Q: The target is an AMP-binding protein from Pseudomonas aeruginosa, possibly a single domain of it.

Target sequence: MKLLHECLVRSAREYPGNIAVVDQAGSCSYAELDARAEAYAGLLVALGVGRGERILLWAEKSVELPALMQGALRQGVVYVPVDPLGPVSRLEKILADSGASLVFSTASRLADLDALERRPRIVVLDDPACPLHWSHVELPASASAPEEIGEHDLAYILYTSGSTGTPKGVALSPPQCPGLRGVGQ

Starting minibinder: SFRLVPLNDAASMFFALHTFSVIEQLGFSEELEEFLEEVLEKIESPEGKKIEEEDKEELKEYIEEIKSR

Predicted structure:
């Protein structure tokens, strides 16, 4: 099966030293991004987040988001991006509607998340000094990929910014990677 | 600032198109539109000639899908 996560794996193999992402902390090569994606895949296993489960992404743009999205794709975990500039009350509605088991966020957002009536499990992406930062989780020696993830599995859910206050999610399957159609592992 | 840097191959372009569109999907933005045009330029550039025509067609179709959101 040729899925979106296979595109990054291929690019990292063929162009390992080329820059893939630039953020405020610097630049990240394709090989480094792939390795970080694999670390996030292992993190999801270590946290017990299984195939078909949802995770919320509530953080500013950085290298962590592409890496985490790719790690989720590798494990069949469904990611749900949430506007990092939006109010926590909208995140709460999306959390309830999606049934997500985990929120990936930032240290600055912890006070808002801790105040929720149904406080989710929280992982912090941006501050290694934070006790909830993902670097404090012991990763497995290897992360087994689930059985073949196919085009009929959900990959992500997009919630519209709608003015009505009731979020509506659109569930989407993994897109196919061009040029890899019909090629196995 | 945050940037994805596609290379001159279909796989890196498809990865970057999907990833950036999802990160920016919370509202169609000038940054997303500029990125889509950047990728179209790479596809049509001399460096993009090595991309298979079928892959170019798939990339262009995906760009149109993103624009329709």
């Amino acid at each position: 099966m040729k899925l979106l996560h296979e595109c990054l794996v291929r690019s990292a193999r063929e162009y390992p030293g080329n820059i893939a992402v630039v953020d405020q902390a610097g630049s990240c090569s394709y090989a480094e991004l792939d390795a970080r994606a694999e670390a996030y895949a292992g993190l999801l296993v270590a946290l017990g987040v299984g195939r078909g489960e949802r995770i919320l992404l509530w953080a500013e743009k950085s290298v962590e988001l592409p890496a985490l999205m790719q790690g989720a794709l590798r494990q069949g975990v469904v990611y749900v991006p949430v506007d990092p500039l939006g109010p926590v009350s909208r995140l709460e509605k999306i959390l309830a509607d999606s049934g997500a088991s985990l929120v990936f966020s930032t240290a600055s957002r912890l006070a808002d998340l801790d105040a929720l009536e149904r406080r989710p499990r929280i992982v912090v992406l941006d501050d290694p000094a934070c006790p909830l930062h993902w670097s404090h989780v012991e990763l497995p020696a290897s992360a087994s990929a689930p059985e073949e993830i196919g085009e009929h599995d959900l990959a992500y859910i997009l919630y519209t910014s709608g003015s009505t206050g009731t979020p509506k999610g659109v569930a989407l399957s993994p897109p196919q990677c061009p040029g890899l159609r019909g090629v196995g592992q | 600032s945050f940037r994805l840097v596609p290379l001159n191959d279909a796989a890196s372009m498809f990865f970057a198109l999907h990833t950036f569109s999802v990160i920016e999907q919370l509202g169609f933005s000038e940054e997303l539109e500029e990125f889509l045009e950047e990728v179209l330029e790479k596809i049509e550039s001399p460096e993009g000639k090595k991309i298979e025509e079928e892959d170019k067609e798939e990339l262009k179709e995906y760009i149109e899908e993103i624009k329709s959101r």

A: All structures and binding outcomes here are computed predictions, and none is an experimental measurement.

Q: The first trial is D9→M. Binder D9 rests on target Y15, near the like charge of target E14. Is predicted binding stronger or weaker?

A: Neither; about equal. M9 touches target S11 and Y15, but removing the charge brings no evident benefit. The starting design remains the parent, the best so far, on which each trial builds.

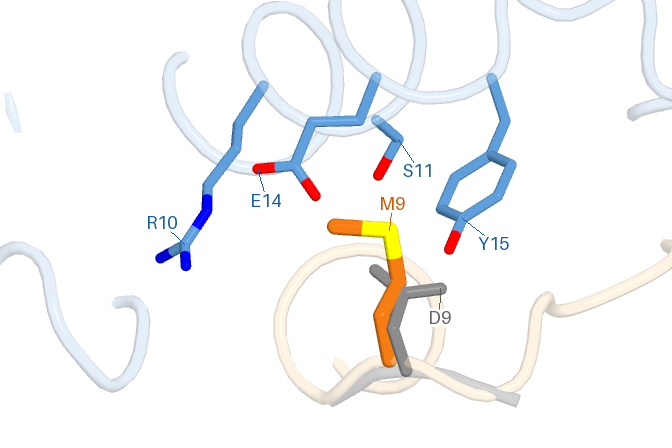
D9→M near target S11, E14 and Y15, with the old side chain gray, the new one orange and target residues blue. Here and below, any dashes link polar atoms that lie close in one sampled model; the discussion ignores those that don't recur across predictions.

Q: Binder S12 lies against target Y30 and makes a backbone hydrogen bond with target S11. Does S12→L weaken binding in the model?

A: Yes, it does, so the parent stays. L12 touches target S11, Y15 and Y30, but the hydrogen bond goes and nearby contacts shift. The spot may be too tight for leucine.

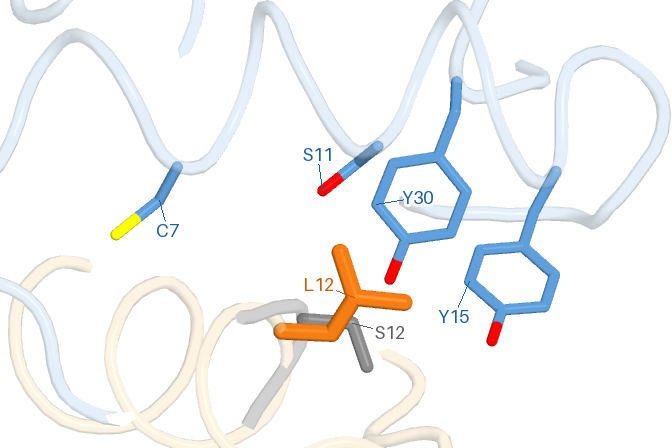
S12→L beside target S11, Y15 and Y30.

Q: Binder F2 sits on target V21, K61, S62 and P66, and binder F14 on target L4, C7 and P175 through P178. Are F2→E and F14→W together predicted to strengthen binding?

A: No, it gets much weaker, and both are dropped. E2 keeps the same neighbors, while W14 loses target L4. A charge against valine and proline may be costly, as may the larger ring, but the effects can't be separated.

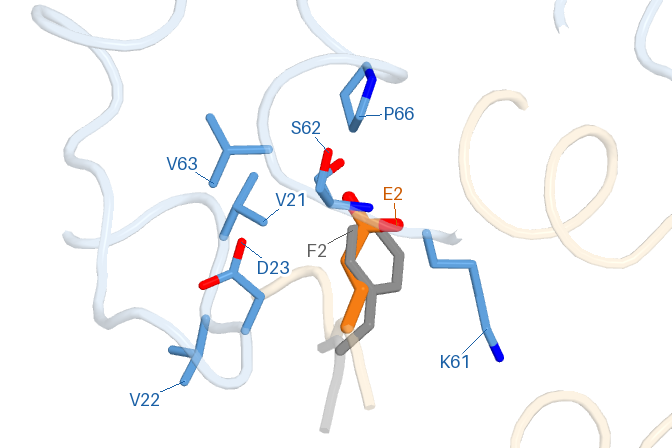
F2→E among target V21, K61, S62 and P66.

Q: Next come P6→R and K50→Y. Binder P6 only grazes target Y30, and binder K50 has no lasting contact. Stronger or weaker, as predicted?

A: Much weaker, so neither is kept. The new side chains don't engage the target, and binder S12 loses its contacts with target S11 and Y30. The cause is unclear and may be indirect.

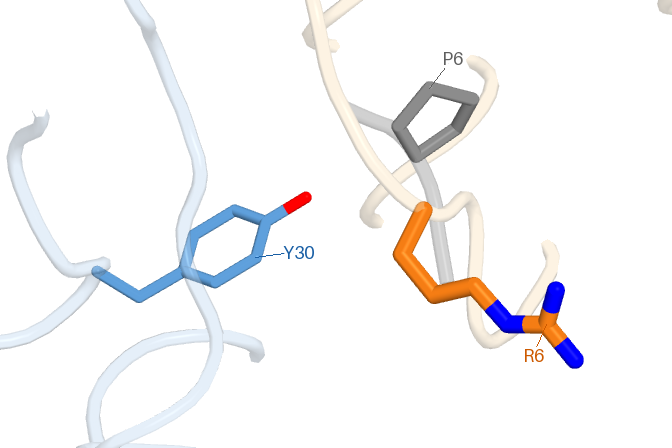
P6→R near target Y30.

Q: Binder V5 lies on target I19 and A20, with backbone hydrogen bonds to A20 and Y30. Binder L7 touches target Y15, N18 and Y30. Do V5→K and L7→K weaken computed binding?

A: No, it looks unaffected, and the parent stands. Both lysines retain those contacts, probably because backbone bonds tolerate different side chains and lysine's long carbon stem can cover similar surface.

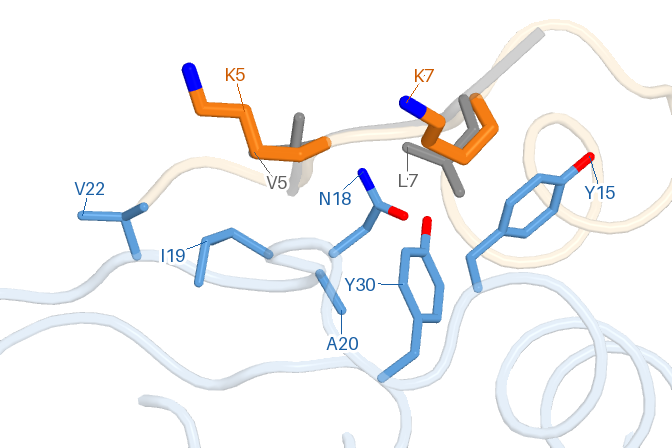
V5→K and L7→K along target Y15, N18, I19, A20 and Y30.

Q: Does P6→L, at the binder proline that skims target Y30, strengthen predicted binding?

A: No, it stays about the same. L6 finds no stable partner, suggesting that this loop position contributes little directly. It isn't carried forward.

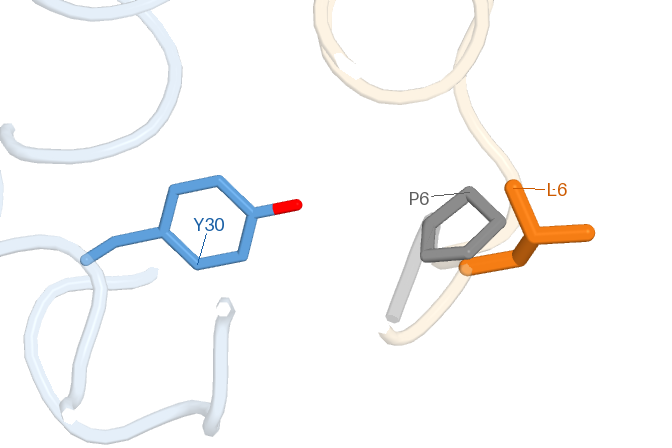
P6→L near target Y30.

Q: Binder V22 nestles against target M69, P81 and Y156. Binder E58 touches target P178 and forms a salt bridge with R181. With V22→F and E58→D, is modelled binding stronger or weaker?

A: About equal, so the parent is unchanged. F22 also reaches target Y79 and L158, and D58 keeps the glutamate's contacts. The hydrophobic patch seems to have room for a ring, though the pair gains nothing overall.

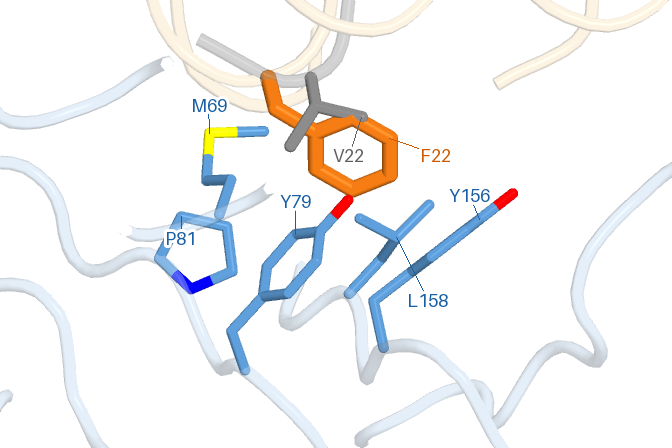
V22→F among target M69, Y79, P81, Y156 and L158.

Q: Binder A11, in the first helix, touches target C7. Is A11→P expected to weaken binding?

A: No, it strengthens it, and this becomes the parent. P11 keeps target C7 and adds C177, G179 and L180, while binder D55 gains a salt bridge to target R181. Proline is often tolerated near the start of a helix, and here it probably fills space that alanine leaves beside the target's loop.

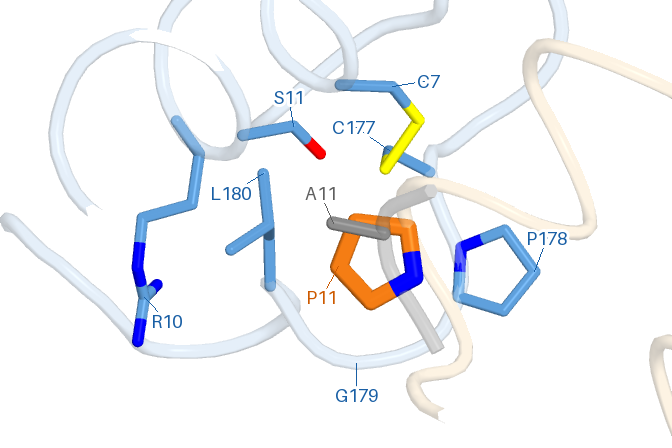
A11→P between target C7 and C177 through L180.

Q: In this parent, binder F14 contacts target L4, C7, P175, C177 and P178. Does F14→M strengthen binding in the prediction?

A: Yes, it does, and M14 is carried forward. Its contacts narrow to target P175 and P178, but binder H18 now meets target P174 and P175, and binder Y62 meets P175 too. A slim, flexible side chain may let its neighbors settle against that loop.

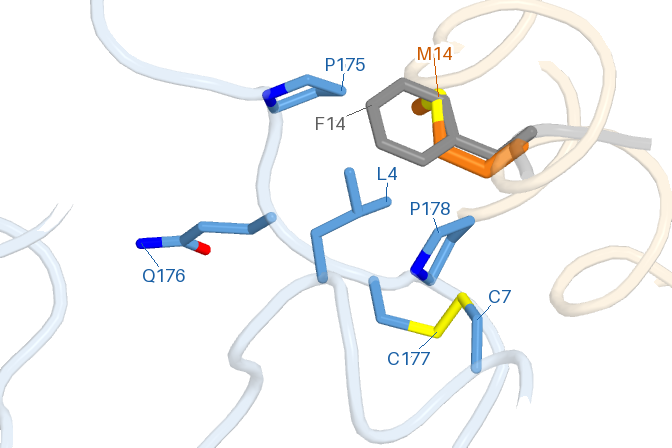
F14→M near target L4, C7, P175 and P178.

Q: Binder P11 now touches target C7, C177 and G179, and binder S12 touches target Y30. Which way does predicted binding go with P11→L and S12→Y?

A: It is far weaker, and both are discarded. L11 trades target G179 for P178, while Y12 leaves target Y30 and only brushes S11. Bulk at position 12 is a plausible cause, given S12→L, but this trial doesn't isolate it.

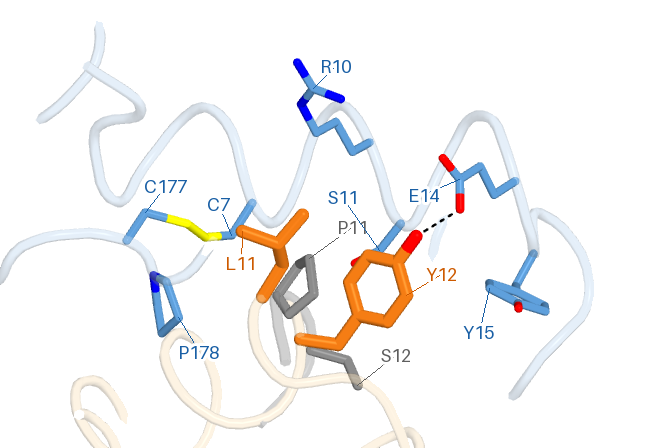
P11→L and S12→Y near target C7, S11, C177 and P178.

Q: Binder M14 rests on target P175 and P178, and binder E52 is marginally in touch with target R181. Do M14→L and E52→S weaken modelled binding?

A: Yes, they do, so the parent stays. S52 has no regular contact, and L14 picks up target L4, C7 and C177, much like the earlier phenylalanine. Branched leucine may fit less comfortably than methionine, or losing the charge near target R181 may matter.

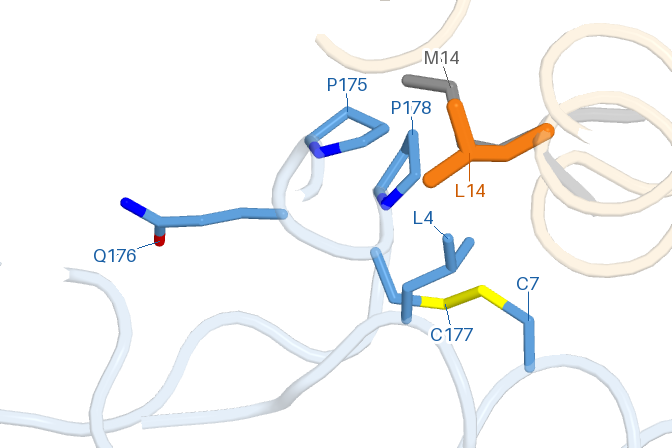
M14→L near target L4, C7, P175 and P178.

Q: Binder R3 pairs its backbone with target V22 and leans on that residue. Binder Q25 touches target P81 and V82, hydrogen bonding to the P81 backbone. Do R3→E and Q25→G strengthen predicted binding?

A: Yes, and the pair enters the parent. E3 keeps just the backbone pairing, G25 makes no steady contact, and binder L26 shifts from target D83 to L158. Glycine may free the loop to seat that leucine on a more hydrophobic partner, but neither substitution can be credited alone.

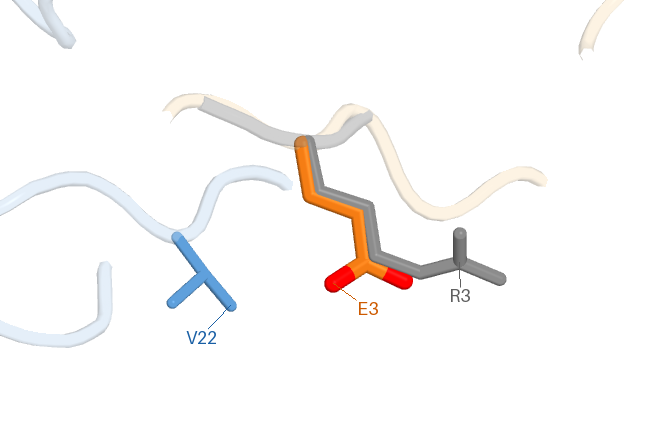
R3→E beside target V22.

Q: Binder L59, in the third helix, lies against target P178. Is the L59→E variant predicted to bind more strongly or more weakly?

A: Much more weakly, so leucine stays. E59 still touches target P178, but binder M14 loses target P175. A carboxylate probably suits the nonpolar proline ring poorly, and it may also disturb packing between the binder's helices.

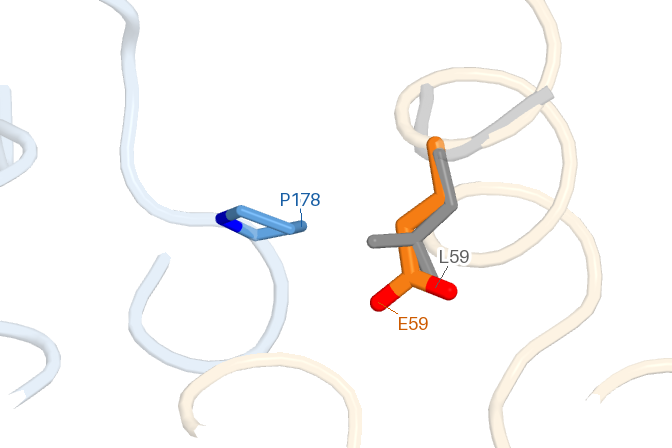
L59→E against target P178.

Q: Binder L4, on the strand, contacts target V21. Does L4→M weaken computed binding?

A: No, it looks unaffected. M4 keeps target V21 and extends to P66, so either hydrophobic side chain seems adequate. The parent keeps leucine.

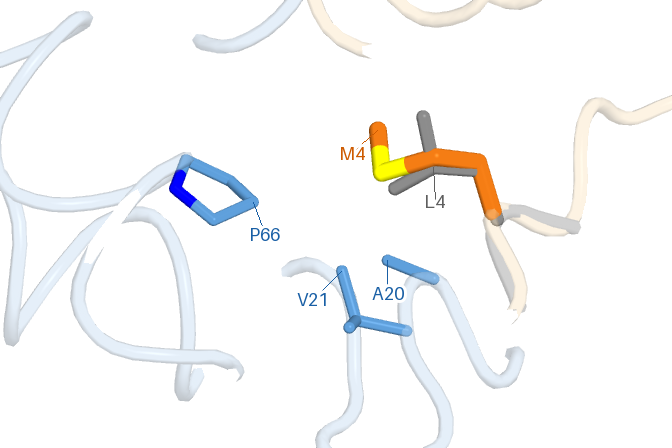
L4→M near target V21 and P66.

Q: Binder L7 covers target Y15, N18 and Y30, and binder E54 has a salt bridge with target R181. Are L7→P and E54→A expected to strengthen binding?

A: No, it gets weaker, and neither is retained. P7 only skims target Y30, A54 cannot form the salt bridge, and binder V5 loses its backbone bond to target Y30. Proline may lack the reach of leucine or lysine, though the lost charge pair could also contribute.

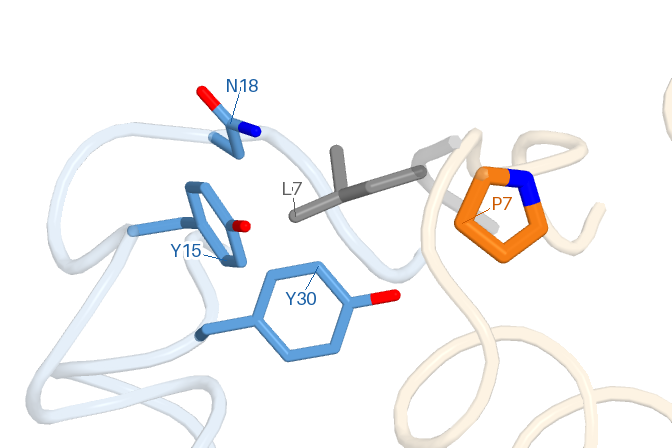
L7→P near target Y15, N18 and Y30.

Q: Back at binder P11, which meets target C7, C177 and G179, does P11→M make predicted binding stronger or weaker?

A: Neither, so proline stays. M11 touches target C7, R10, C177 and L180. This suggests that the earlier gain over alanine comes from reaching the target's loop and doesn't require proline's rigidity.

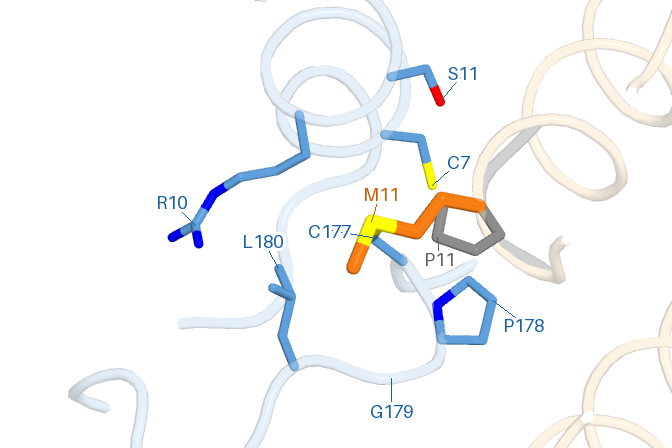
P11→M among target C7, R10, C177 and L180.

Q: Binder E58 still touches target P178, though its salt bridge has been absent since F14→M. Does E58→F weaken binding in the model?

A: No, it looks about the same, and the parent is unchanged. F58 lies on target Q176 and P178, so the position appears to accept either an acid or an aromatic ring.

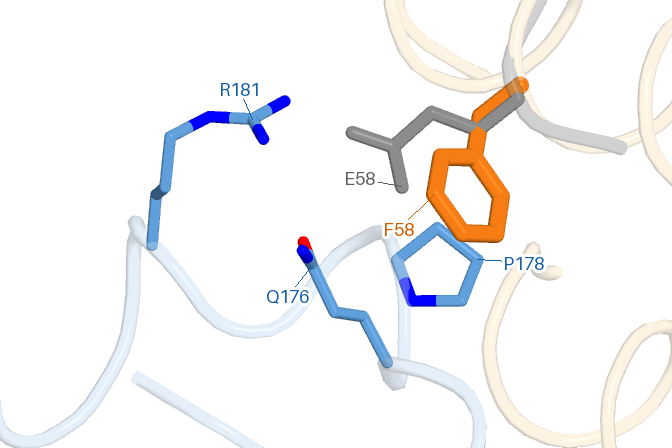
E58→F near target Q176, P178 and R181.

Q: Binder S12 rests on target Y30, while binder R69 hydrogen bonds to target Y156 and touches L158. Do S12→L and R69→I strengthen predicted binding?

A: No, it gets far weaker, and both are dropped. I69 keeps target L158 but cannot make the hydrogen bond. L12 again touches target S11, Y15 and Y30, and binder L7 loses Y15, N18 and Y30 on the target. L12 may be crowding out L7, although the share due to R69→I is unknown.

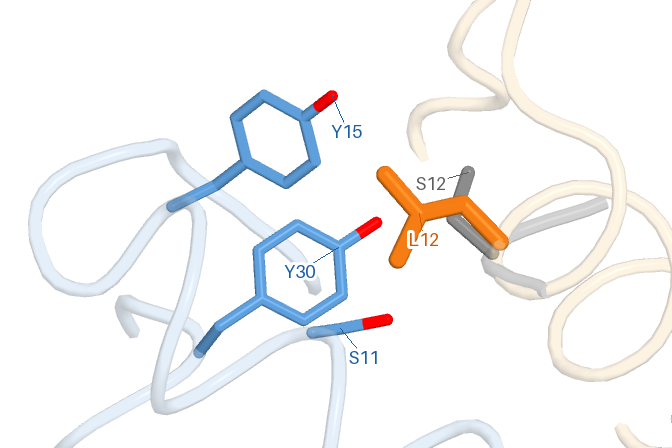
S12→L against target S11, Y15 and Y30.

Q: Which design comes out best overall?

A: The parent carrying R3→E, A11→P, F14→M and Q25→G. It is predicted to bind far better than the start, and its modelled interface is confident.

Final sequence: SFELVPLNDAPSMMFALHTFSVIEGLGFSEELEEFLEEVLEKIESPEGKKIEEEDKEELKEYIEEIKSR

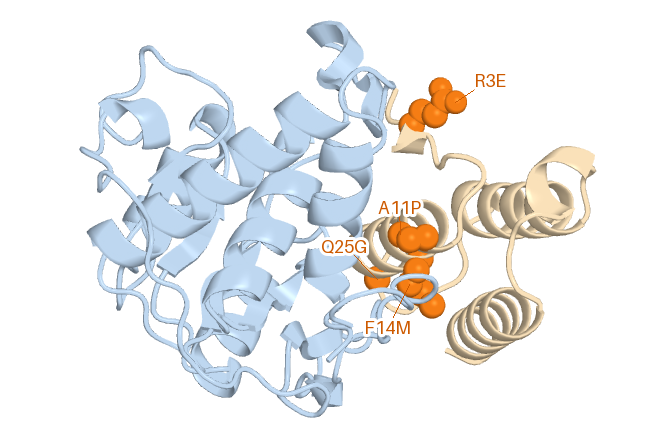
The final complex, with the target pale blue, the binder pale orange and the side chains that differ from the start as orange spheres.

Q: What does this target want from a binder?

A: The predictions favor a strand whose backbone pairs with target A20 and V22 through binder positions 5 and 3, where side chains can vary. Alongside it, hydrophobic residues at binder 2 and 4 cover target V21, and leucine or lysine at 7 reaches target Y15 and Y30.

In the first helix, they favor proline or methionine at binder 11, a small residue at 12 and flexible methionine at 14. Binder F15, H18, T19 and I23 also line the interface, with H18 hydrogen bonded to target Y79, but no trial varies them. Binder 22 appears to accept valine or phenylalanine, and the best design has glycine at 25, with L26 on target L158.

Around target P178, the predictions favor leucine at binder 59, while 58 is permissive. Binder E54 and D55 pair with target R181, and binder E24 and E31 with target K61, though their individual worth is untested.

The clearest things to avoid are bulk at binder 12 and an acid at 59. Glutamate at 2, proline at 7, tryptophan or leucine at 14, and loss of E54 or R69 are also suspect, as is P6→R with K50→Y, but each appears only in a paired substitution. Extra contacts alone are a poor guide to predicted binding here.